# Side-chain swaps in a minibinder against ribonuclease VapC

The target is bacterial ribonuclease VapC.

Target sequence: MSDKYFLDTNIFVYSYDRSAKAKRSRAQELIESALQTHRGVISTQVLQEFLNVSTTKFAKRLTTHDSYRYLDSVLAPLCEVFPSVALYRSALELREETRYSFYDSLIIAAALHAGCTTLYSEDLRDGHNVRGLRIRDPFPGSV

Starting binder sequence: MSFEEKARELAREYYESGTESFEALYRRLWRWARSSGVSSLSEEEVEEEFAVYVLRIIWEGADED

Backbone model:
Amino acid sequence: MSDKYFLDTNIFVYSYDRSAKAKRSRAQELIESALQTHRGVISTQVLQEFLNVSTTKFAKRLTTHDSYRYLDSVLAPLCEVFPSVALYRSALELREETRYSFYDSLIIAAALHAGCTTLYSEDLRDGHNVRGLRIRDPFPGSV
Amino acid sequence: MSFEEKARELAREYYESGTESFEALYRRLWRWARSSGVSSLSEEEVEEEFAVYVLRIIWEGADED
């Protein structure tokens, strides 16, 4: 598989979810593959969202010690899309086109900007195709 | 010593001490692997593998207690 893909924030959240074993395992697989192949990427939005959620919302919150290492060794290497006027303009256009929220449209814009063909997200419509980007729920068998 | 054993050792060192940067550690692993003849991985491939070893240590720590 040589296609580039984008990982939404919940992938990283599920990689820590001890109560949802199948989702955790699948999320961990996706993140490891992203690191090993350079095929999976994120944006600063995903990076920011994960750091916030993992330090404020997790039942067992990431320590500052782990957060620094996670940032440097995992998030930074995967992060290819950074803020720009062009990115925000694209997000506004996509919001109009898709009727997703601004922040969901910004994720889609980032995936398109990075040249991804797949966006892995649990929260967006599985199977939706936006300008050649296929949105996929990576957990299709979970209930 | 295998590549995997050394990678794990350096990843643990990085995780526990934090005195050297992530880049410094994976480059140290890459140089060691080349000089030892235990791996033909490029520097980029070593970075990619090293990141996974660090991530697994972080996940292990999150699962403990």

All structures and outcomes described here are computational predictions, and none has been tested by experiment.

## 1. Glutamate 44 to aspartate

The starting binder is the first incumbent. Its Glu44, in helix 3, rests against target His38 and hydrogen-bonds to it. Owing to the swap to aspartate, the predicted complex is neither appreciably stronger nor weaker, and the incumbent stays. The shorter side chain keeps no steady contact, which suggests that this link to His38 contributes little.

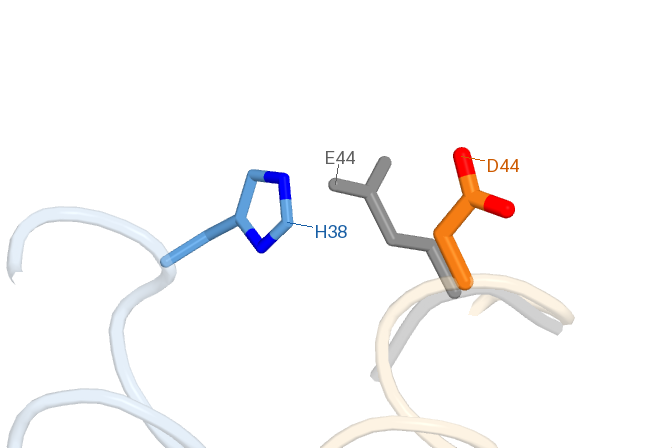
Glutamate 44 to aspartate beside target His38, with the old side chain in gray, the new one in orange and the target in blue. The close-ups each come from a single predicted structure, whose polar contacts are dashed; the text follows the consensus of the predictions, so the two can differ.

## 2. Isoleucine 58 to leucine

Binder Ile58, also in helix 3, lies against target Asp66, Arg69 and Tyr70. As a result of the swap to leucine, predicted affinity is gained, and this design becomes the incumbent. Leu58 has the same partners, while neighbouring Trp59 acquires a hydrogen bond to target Ser15. Leucine branches farther from the backbone and generally suits a helix better, which may help this segment settle against the target.

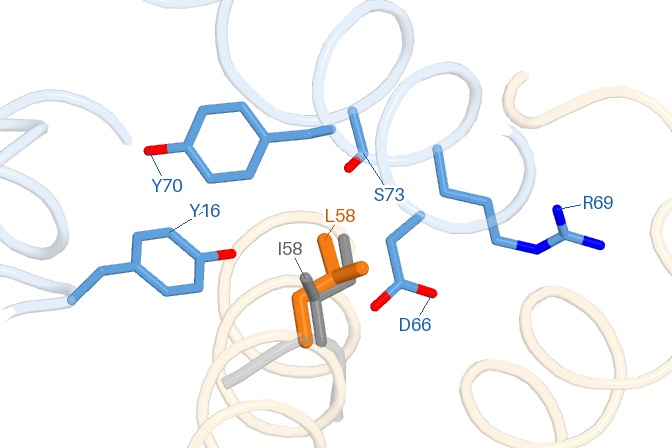
Isoleucine 58 to leucine, with target Tyr16, Asp66, Arg69, Tyr70 and Ser73.

## 3. Tyrosine 15 to glutamine and phenylalanine 22 to threonine

Binder Tyr15, in helix 1, packs against target His65, Asp66 and Arg69, with a hydrogen bond to Asp66 and backbone hydrogen bonds to the other two. Phe22, in helix 2, touches target Asp72 and Ser73. Under these swaps, predicted affinity moves sharply downward. Gln15 retains the bonds to His65 and Asp66 but loses the packing, and Thr22 only grazes Ser73. Lost aromatic surface is a likely cause, although the cost cannot be divided between the positions.

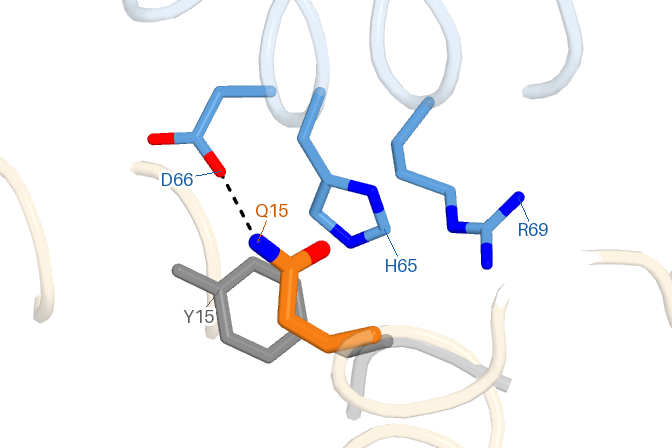
Tyrosine 15 to glutamine, with target His65, Asp66 and Arg69.

## 4. Glutamate 16 to serine and tryptophan 59 to histidine

Binder Glu16, in helix 1, only brushes target His65 and Arg69. Trp59 hydrogen-bonds to target Ser15 and lies among Ser15, Tyr16, Gln28, Ile31 and Glu32. Owing to the two swaps, the modelled complex weakens. Ser16 remains peripheral, while His59 reaches only Tyr16 and Gln28. Binder Leu55 gains contact with target Glu32, but this probably cannot replace the coverage of the larger ring.

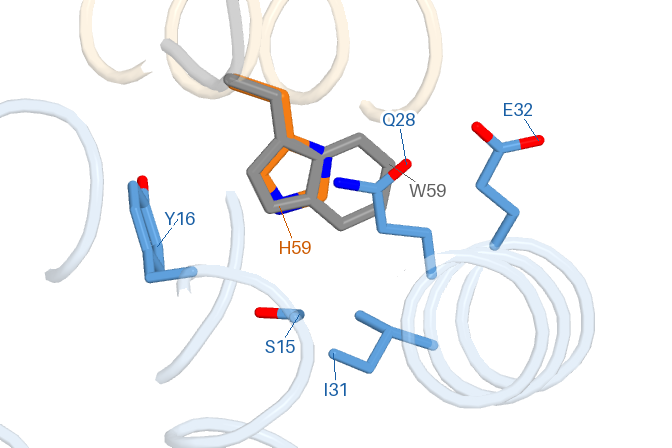
Tryptophan 59 to histidine, with target Ser15, Tyr16, Gln28, Ile31 and Glu32.

## 5. Glutamate 16 to glutamine and tryptophan 59 to phenylalanine

The same binder positions change: Glu16 at the rim, and Trp59, which spans the target from Ser15 to Glu32. As a result of this pair, much of the predicted affinity is lost. The binder cannot be placed with confidence, so no new contacts can be described. Phenylalanine lacks both the size and the hydrogen-bond donor of tryptophan, a plausible but unconfirmed explanation.

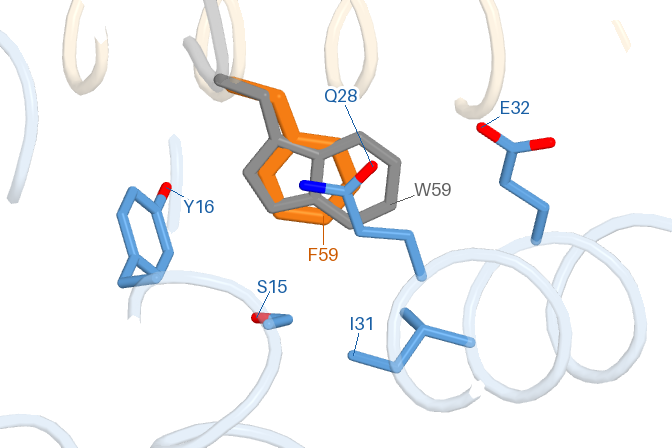
Tryptophan 59 to phenylalanine, with target Ser15, Tyr16, Gln28, Ile31 and Glu32.

## 6. Glutamate 44 to aspartate and leucine 55 to methionine

In the incumbent, Glu44 hydrogen-bonds to target His38, and Leu55, in helix 3, sits against target Tyr70 and Val74. Under the two swaps, computed affinity falls steeply. Asp44 again has no steady partner. Met55 keeps Val74 but trades Tyr70 for target Ile31, Glu32 and Leu35. Elsewhere, binder Phe22 leaves target Asp72, and binder Asp63 gains a backbone hydrogen bond to target Arg18. Since the aspartate was neutral in design 1, methionine is the likelier cause, perhaps fitting less well than compact leucine.

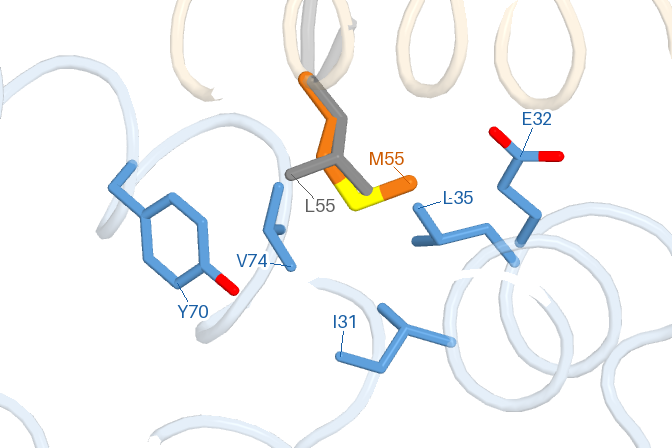
Leucine 55 to methionine, with target Ile31, Glu32, Leu35, Tyr70 and Val74.

## 7. Leucine 55 to tyrosine

Here binder Leu55 changes alone, replacing the aliphatic group against target Tyr70 and Val74 with a phenol ring. Owing to this swap, the predicted complex weakens greatly. No reliable binding arrangement emerges, so contacts cannot explain the result. The largely nonpolar site may be unable to accept a long, rigid side chain with a polar tip.

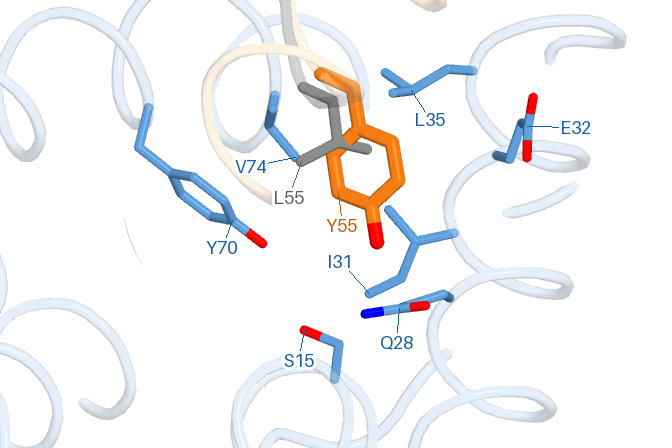
Leucine 55 to tyrosine, with target residues including Ile31, Leu35, Tyr70 and Val74.

## 8. Tyrosine 15 to serine

This swap affects only binder Tyr15, which packs and hydrogen-bonds along target His65, Asp66 and Arg69. As a result of the change, predicted affinity is lost. Ser15 keeps just the backbone hydrogen bond to His65, and binder Phe22 parts from target Asp72. A hydroxyl on a short side chain apparently cannot stand in for the reach and surface of the ring.

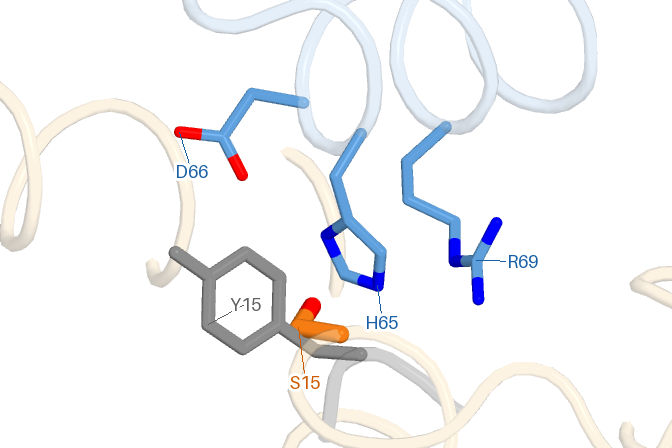
Tyrosine 15 to serine, with target His65, Asp66 and Arg69.

## 9. Glutamate 16 to tyrosine and tryptophan 59 to tyrosine

Tyrosines replace the binder's peripheral Glu16 and its Trp59, which touches target Ser15, Tyr16, Gln28, Ile31 and Glu32. Under these swaps, modelled affinity moves far downward. Binder position 16 has no steady contact. Tyr59 hydrogen-bonds to target Ser15 and Tyr70 but gives up Ile31 and Glu32, while binder Asp65 gains a salt bridge to target Lys60. The added polar contacts seem not to compensate for the fit of tryptophan, though position 16 may share the blame.

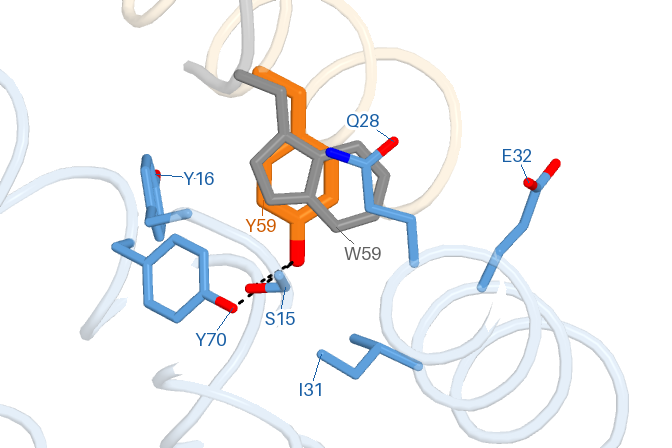
Tryptophan 59 to tyrosine, with target Ser15, Tyr16, Gln28, Ile31, Glu32 and Tyr70.

## 10. Leucine 55 to alanine and arginine 56 to glutamate

Binder Leu55 contacts target Tyr70 and Val74, and adjacent Arg56 forms a salt bridge with target Glu32. Owing to the paired swaps, the computed complex weakens markedly. Ala55 scarcely reaches target Leu35 and Val74, and Glu56 puts a negative charge near Glu32. Binder Tyr15 also loses packing against target Asp66 and Arg69, although binder Glu49 gains a hydrogen bond to target Gln36. An underfilled site and charge repulsion could both contribute.

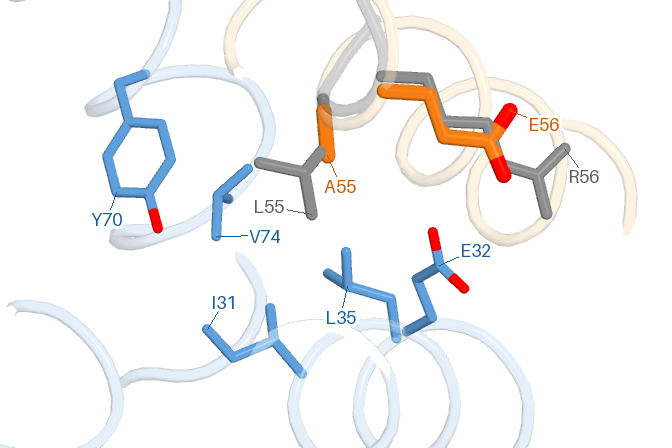
Leucine 55 to alanine and arginine 56 to glutamate, with target Ile31, Glu32, Leu35, Tyr70 and Val74.

## 11. Phenylalanine 22 to arginine and leucine 58 to phenylalanine

Binder Phe22 covers target Asp72 and Ser73, while Leu58 meets target Asp66, Arg69 and Tyr70. As a result of these swaps, predicted affinity suffers a large loss. Arg22 touches only Ser73. Phe58 keeps the partners of leucine, but binder Tyr15 loses its hold on target His65 and its hydrogen bond to Asp66. The bulkier ring may displace Tyr15 from their shared surface, though the arginine's effect is not separable.

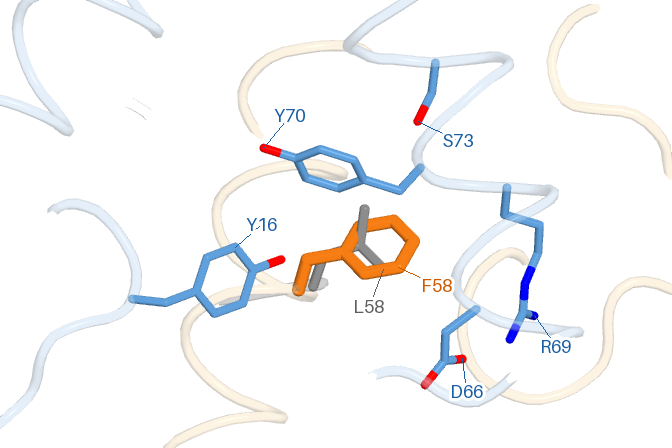
Leucine 58 to phenylalanine, with target Tyr16, Asp66, Arg69, Tyr70 and Ser73.

## 12. Aspartate 63 to asparagine and glutamate 64 to aspartate

Binder Asp63, at the end of helix 3, forms a salt bridge with target Arg24. Glu64, in the following loop, makes a backbone hydrogen bond to target Lys60. Under the two swaps, expected affinity moves downward. Both interactions disappear, leaving Asn63 faintly touching target Arg18 and Asp64 faintly touching Lys60. The tail probably loses some of its anchorage on this basic patch.

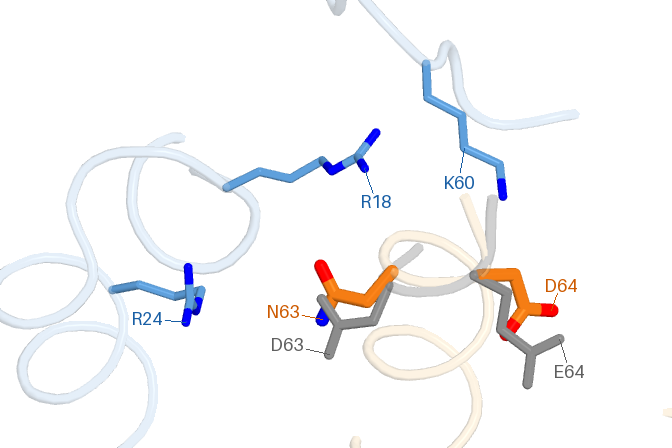
Aspartate 63 to asparagine and glutamate 64 to aspartate, with target Arg18, Arg24 and Lys60.

## 13. Serine 17 to tryptophan and alanine 62 to glutamate

Binder Ser17, in helix 1, skims target Arg69, and Ala62, in helix 3, rests on target Tyr16. Owing to these swaps, the predicted complex weakens. Trp17 remains marginal. Glu62 keeps Tyr16 and adds a backbone hydrogen bond to target Arg18, but binder Glu64 loses its bond to target Lys60 and binder Asp65 its salt bridge to Arg18. The larger residue at 62 may unsettle the tail, although it is not tested alone.

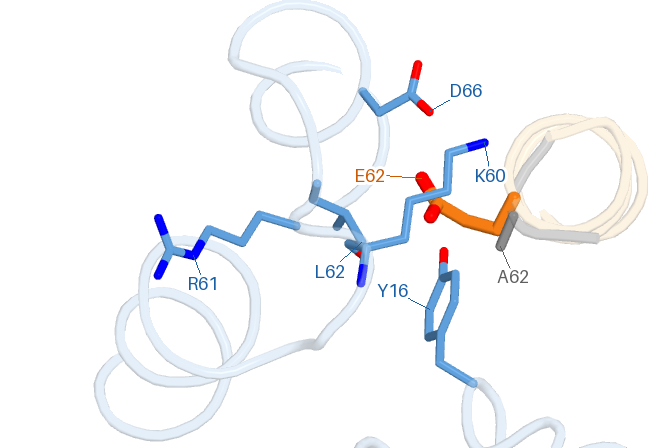
Alanine 62 to glutamate, with target Tyr16, Lys60, Arg61, Leu62 and Asp66.

## 14. Tyrosine 15 to histidine and tryptophan 59 to asparagine

Two binder aromatics change together: Tyr15, which contacts target His65, Asp66 and Arg69, and Trp59, whose partners include target Ser15, Tyr16 and Ile31. As a result, a great deal of modelled affinity is lost. The position of the binder becomes uncertain, leaving no contacts to interpret. Smaller, more polar side chains may loosen both regions at once.

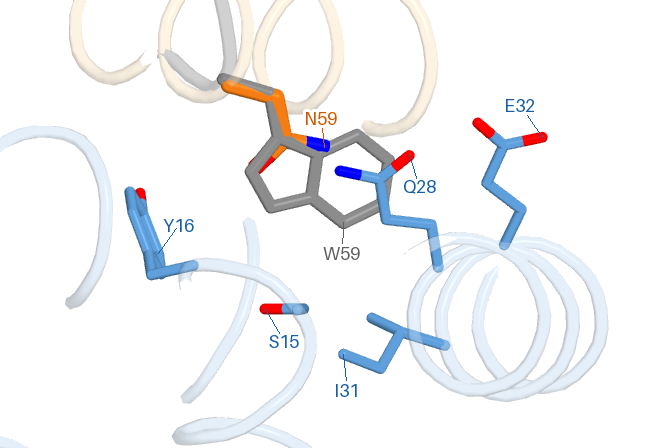
Tryptophan 59 to asparagine, with target Ser15, Tyr16, Gln28, Ile31 and Glu32.

## 15. Tyrosine 14 to phenylalanine and glutamate 16 to phenylalanine

In binder helix 1, Tyr14 leans on target Arg69, and Glu16 lightly touches target His65 and Arg69. Under these swaps, predicted affinity drops sharply. Phe14 still meets Arg69 and even adds a backbone hydrogen bond to it, while Phe16 just brushes His65. These contacts do not explain so large a loss.

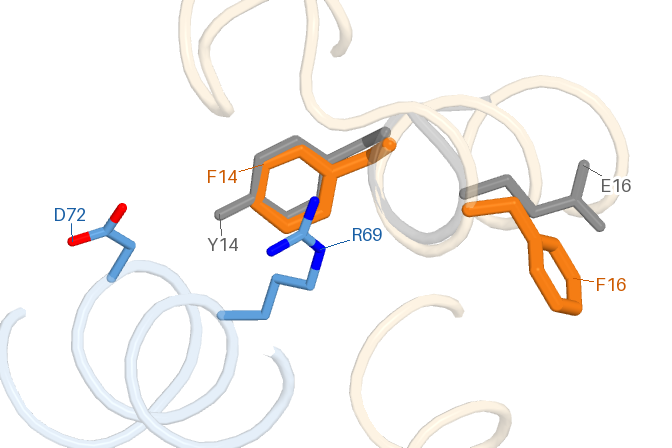
Tyrosine 14 and glutamate 16 each to phenylalanine, with target Arg69 and Asp72.

## 16. Glutamate 9 to glutamine and glycine 61 to alanine

Binder Glu9, in helix 1, has no steady target contact, while Gly61, in helix 3, makes a backbone hydrogen bond to target Lys60. Owing to the two swaps, the modelled complex strengthens, and this design succeeds design 2 as the incumbent. Gln9 stays out of contact. Ala61 preserves the bond to Lys60, and binder Ala62 gains one through its own backbone. Alanine favors a helix more than glycine does and may steady this last turn, though a contribution from Gln9 cannot be excluded.

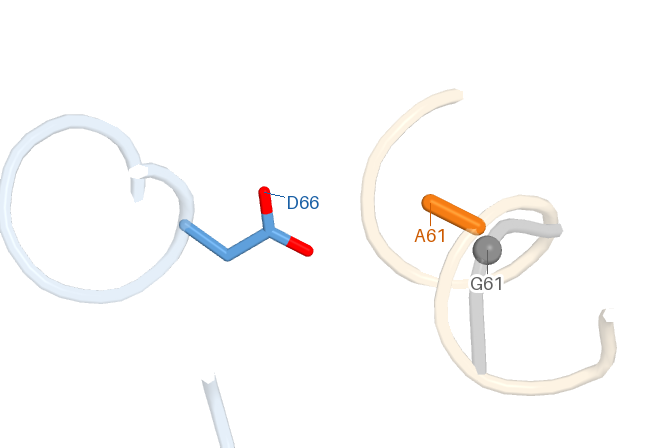
Glycine 61 to alanine, with target Asp66.

## 17. Glutamate 48 to arginine and alanine 51 to serine

In binder helix 3, Glu48 lies against target Leu35, Gln36 and His38 and hydrogen-bonds to the histidine, while Ala51 touches Leu35. As a result of these swaps, predicted affinity is gained, and both pass into the incumbent. Arg48 keeps the packing without the hydrogen bond. Ser51 retains Leu35 and adds a hydrogen bond to the backbone of target Ser73. Either that bond or the reversed charge at 48 could underlie the gain.

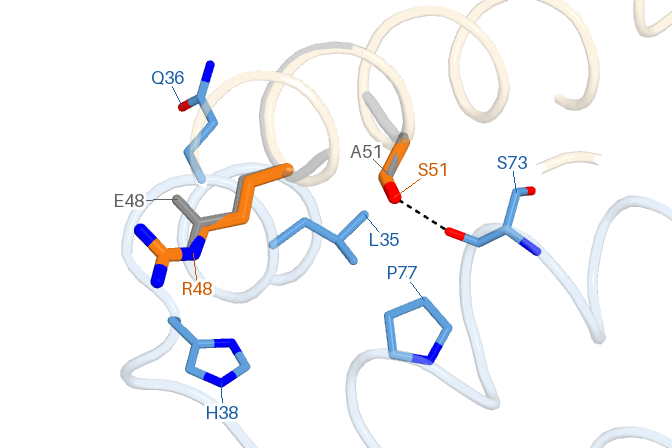
Glutamate 48 to arginine and alanine 51 to serine, with target Leu35, Gln36, His38, Ser73 and Pro77.

## 18. Tyrosine 15 to phenylalanine and glutamate 64 to methionine

Binder Tyr15 engages target His65, Asp66 and Arg69, and the backbone of Glu64 bonds to target Lys60. Under these swaps, computed affinity hardly moves, and the incumbent stays. Phe15 retains only packing against Arg69. Met64 settles among target Val13, Tyr14, Tyr16, Asp17 and Phe58, pairing its backbone with those of target Tyr16 and Ala59. Among other shifts, binder Ala61 and Ala62 release Lys60, and Asp63 loses its salt bridge to target Arg24. Gains and losses may cancel, so neither swap is shown to be neutral alone.

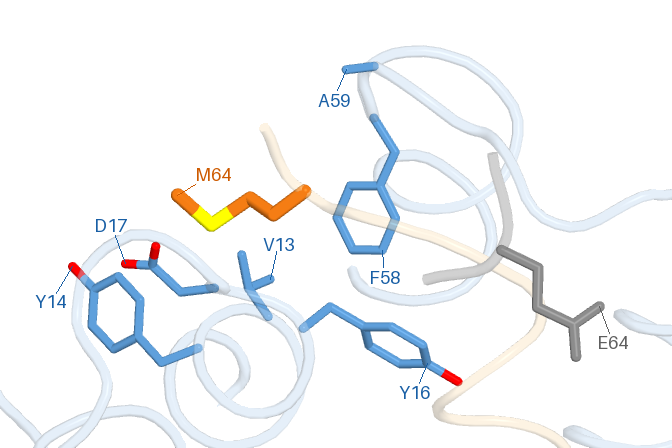
Glutamate 64 to methionine, with the old binder laid onto the new pose beside target Val13, Tyr14, Tyr16, Asp17, Phe58 and Ala59.

## The final design and what the predictions favor

Design 17 is the best overall, with a confidently modelled interface and far better predicted binding than the start. It carries glutamate 9 to glutamine, glutamate 48 to arginine, alanine 51 to serine, isoleucine 58 to leucine and glycine 61 to alanine.

Final binder sequence: MSFEEKARQLAREYYESGTESFEALYRRLWRWARSSGVSSLSEEEVEREFSVYVLRILWEAADED

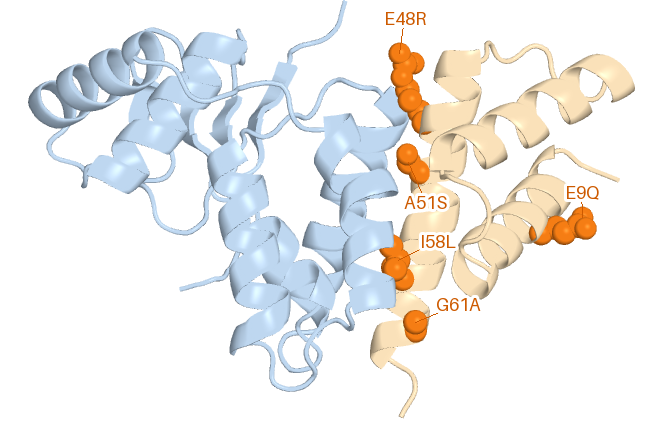
The final complex, with the target in pale blue, the binder in pale orange and the side chains that differ from the start as orange spheres.

The predictions favor a closely fitted core on binder helix 3: leucine at 55 against target Ile31, Tyr70 and Val74, leucine at 58 against target Asp66, Arg69 and Tyr70, and tryptophan at 59 reaching from target Ser15 to Glu32. Binder Tyr14, Tyr15 and Phe22 extend the interface along the target helix from His65 to Ser73, with the clearest evidence for a large side chain at 15.

Around this core, they favor binder Arg48 together with Ser51, a positive charge at 56 facing target Glu32, and alanines at 61 and 62. An acidic tail suits target Arg18, Arg24 and Lys60, although methionine at 64 may offer another arrangement.

They disfavor tyrosine at 55 and serine at 15, each tested alone. On the less direct evidence of paired swaps, they also disfavor methionine or alanine at 55, smaller residues at 59, phenylalanine at 58, glutamate at 56 or 62, loss of the ring at 22, and phenylalanines at both 14 and 16. Added contacts do not reliably raise predicted affinity when the fit of the core is disturbed.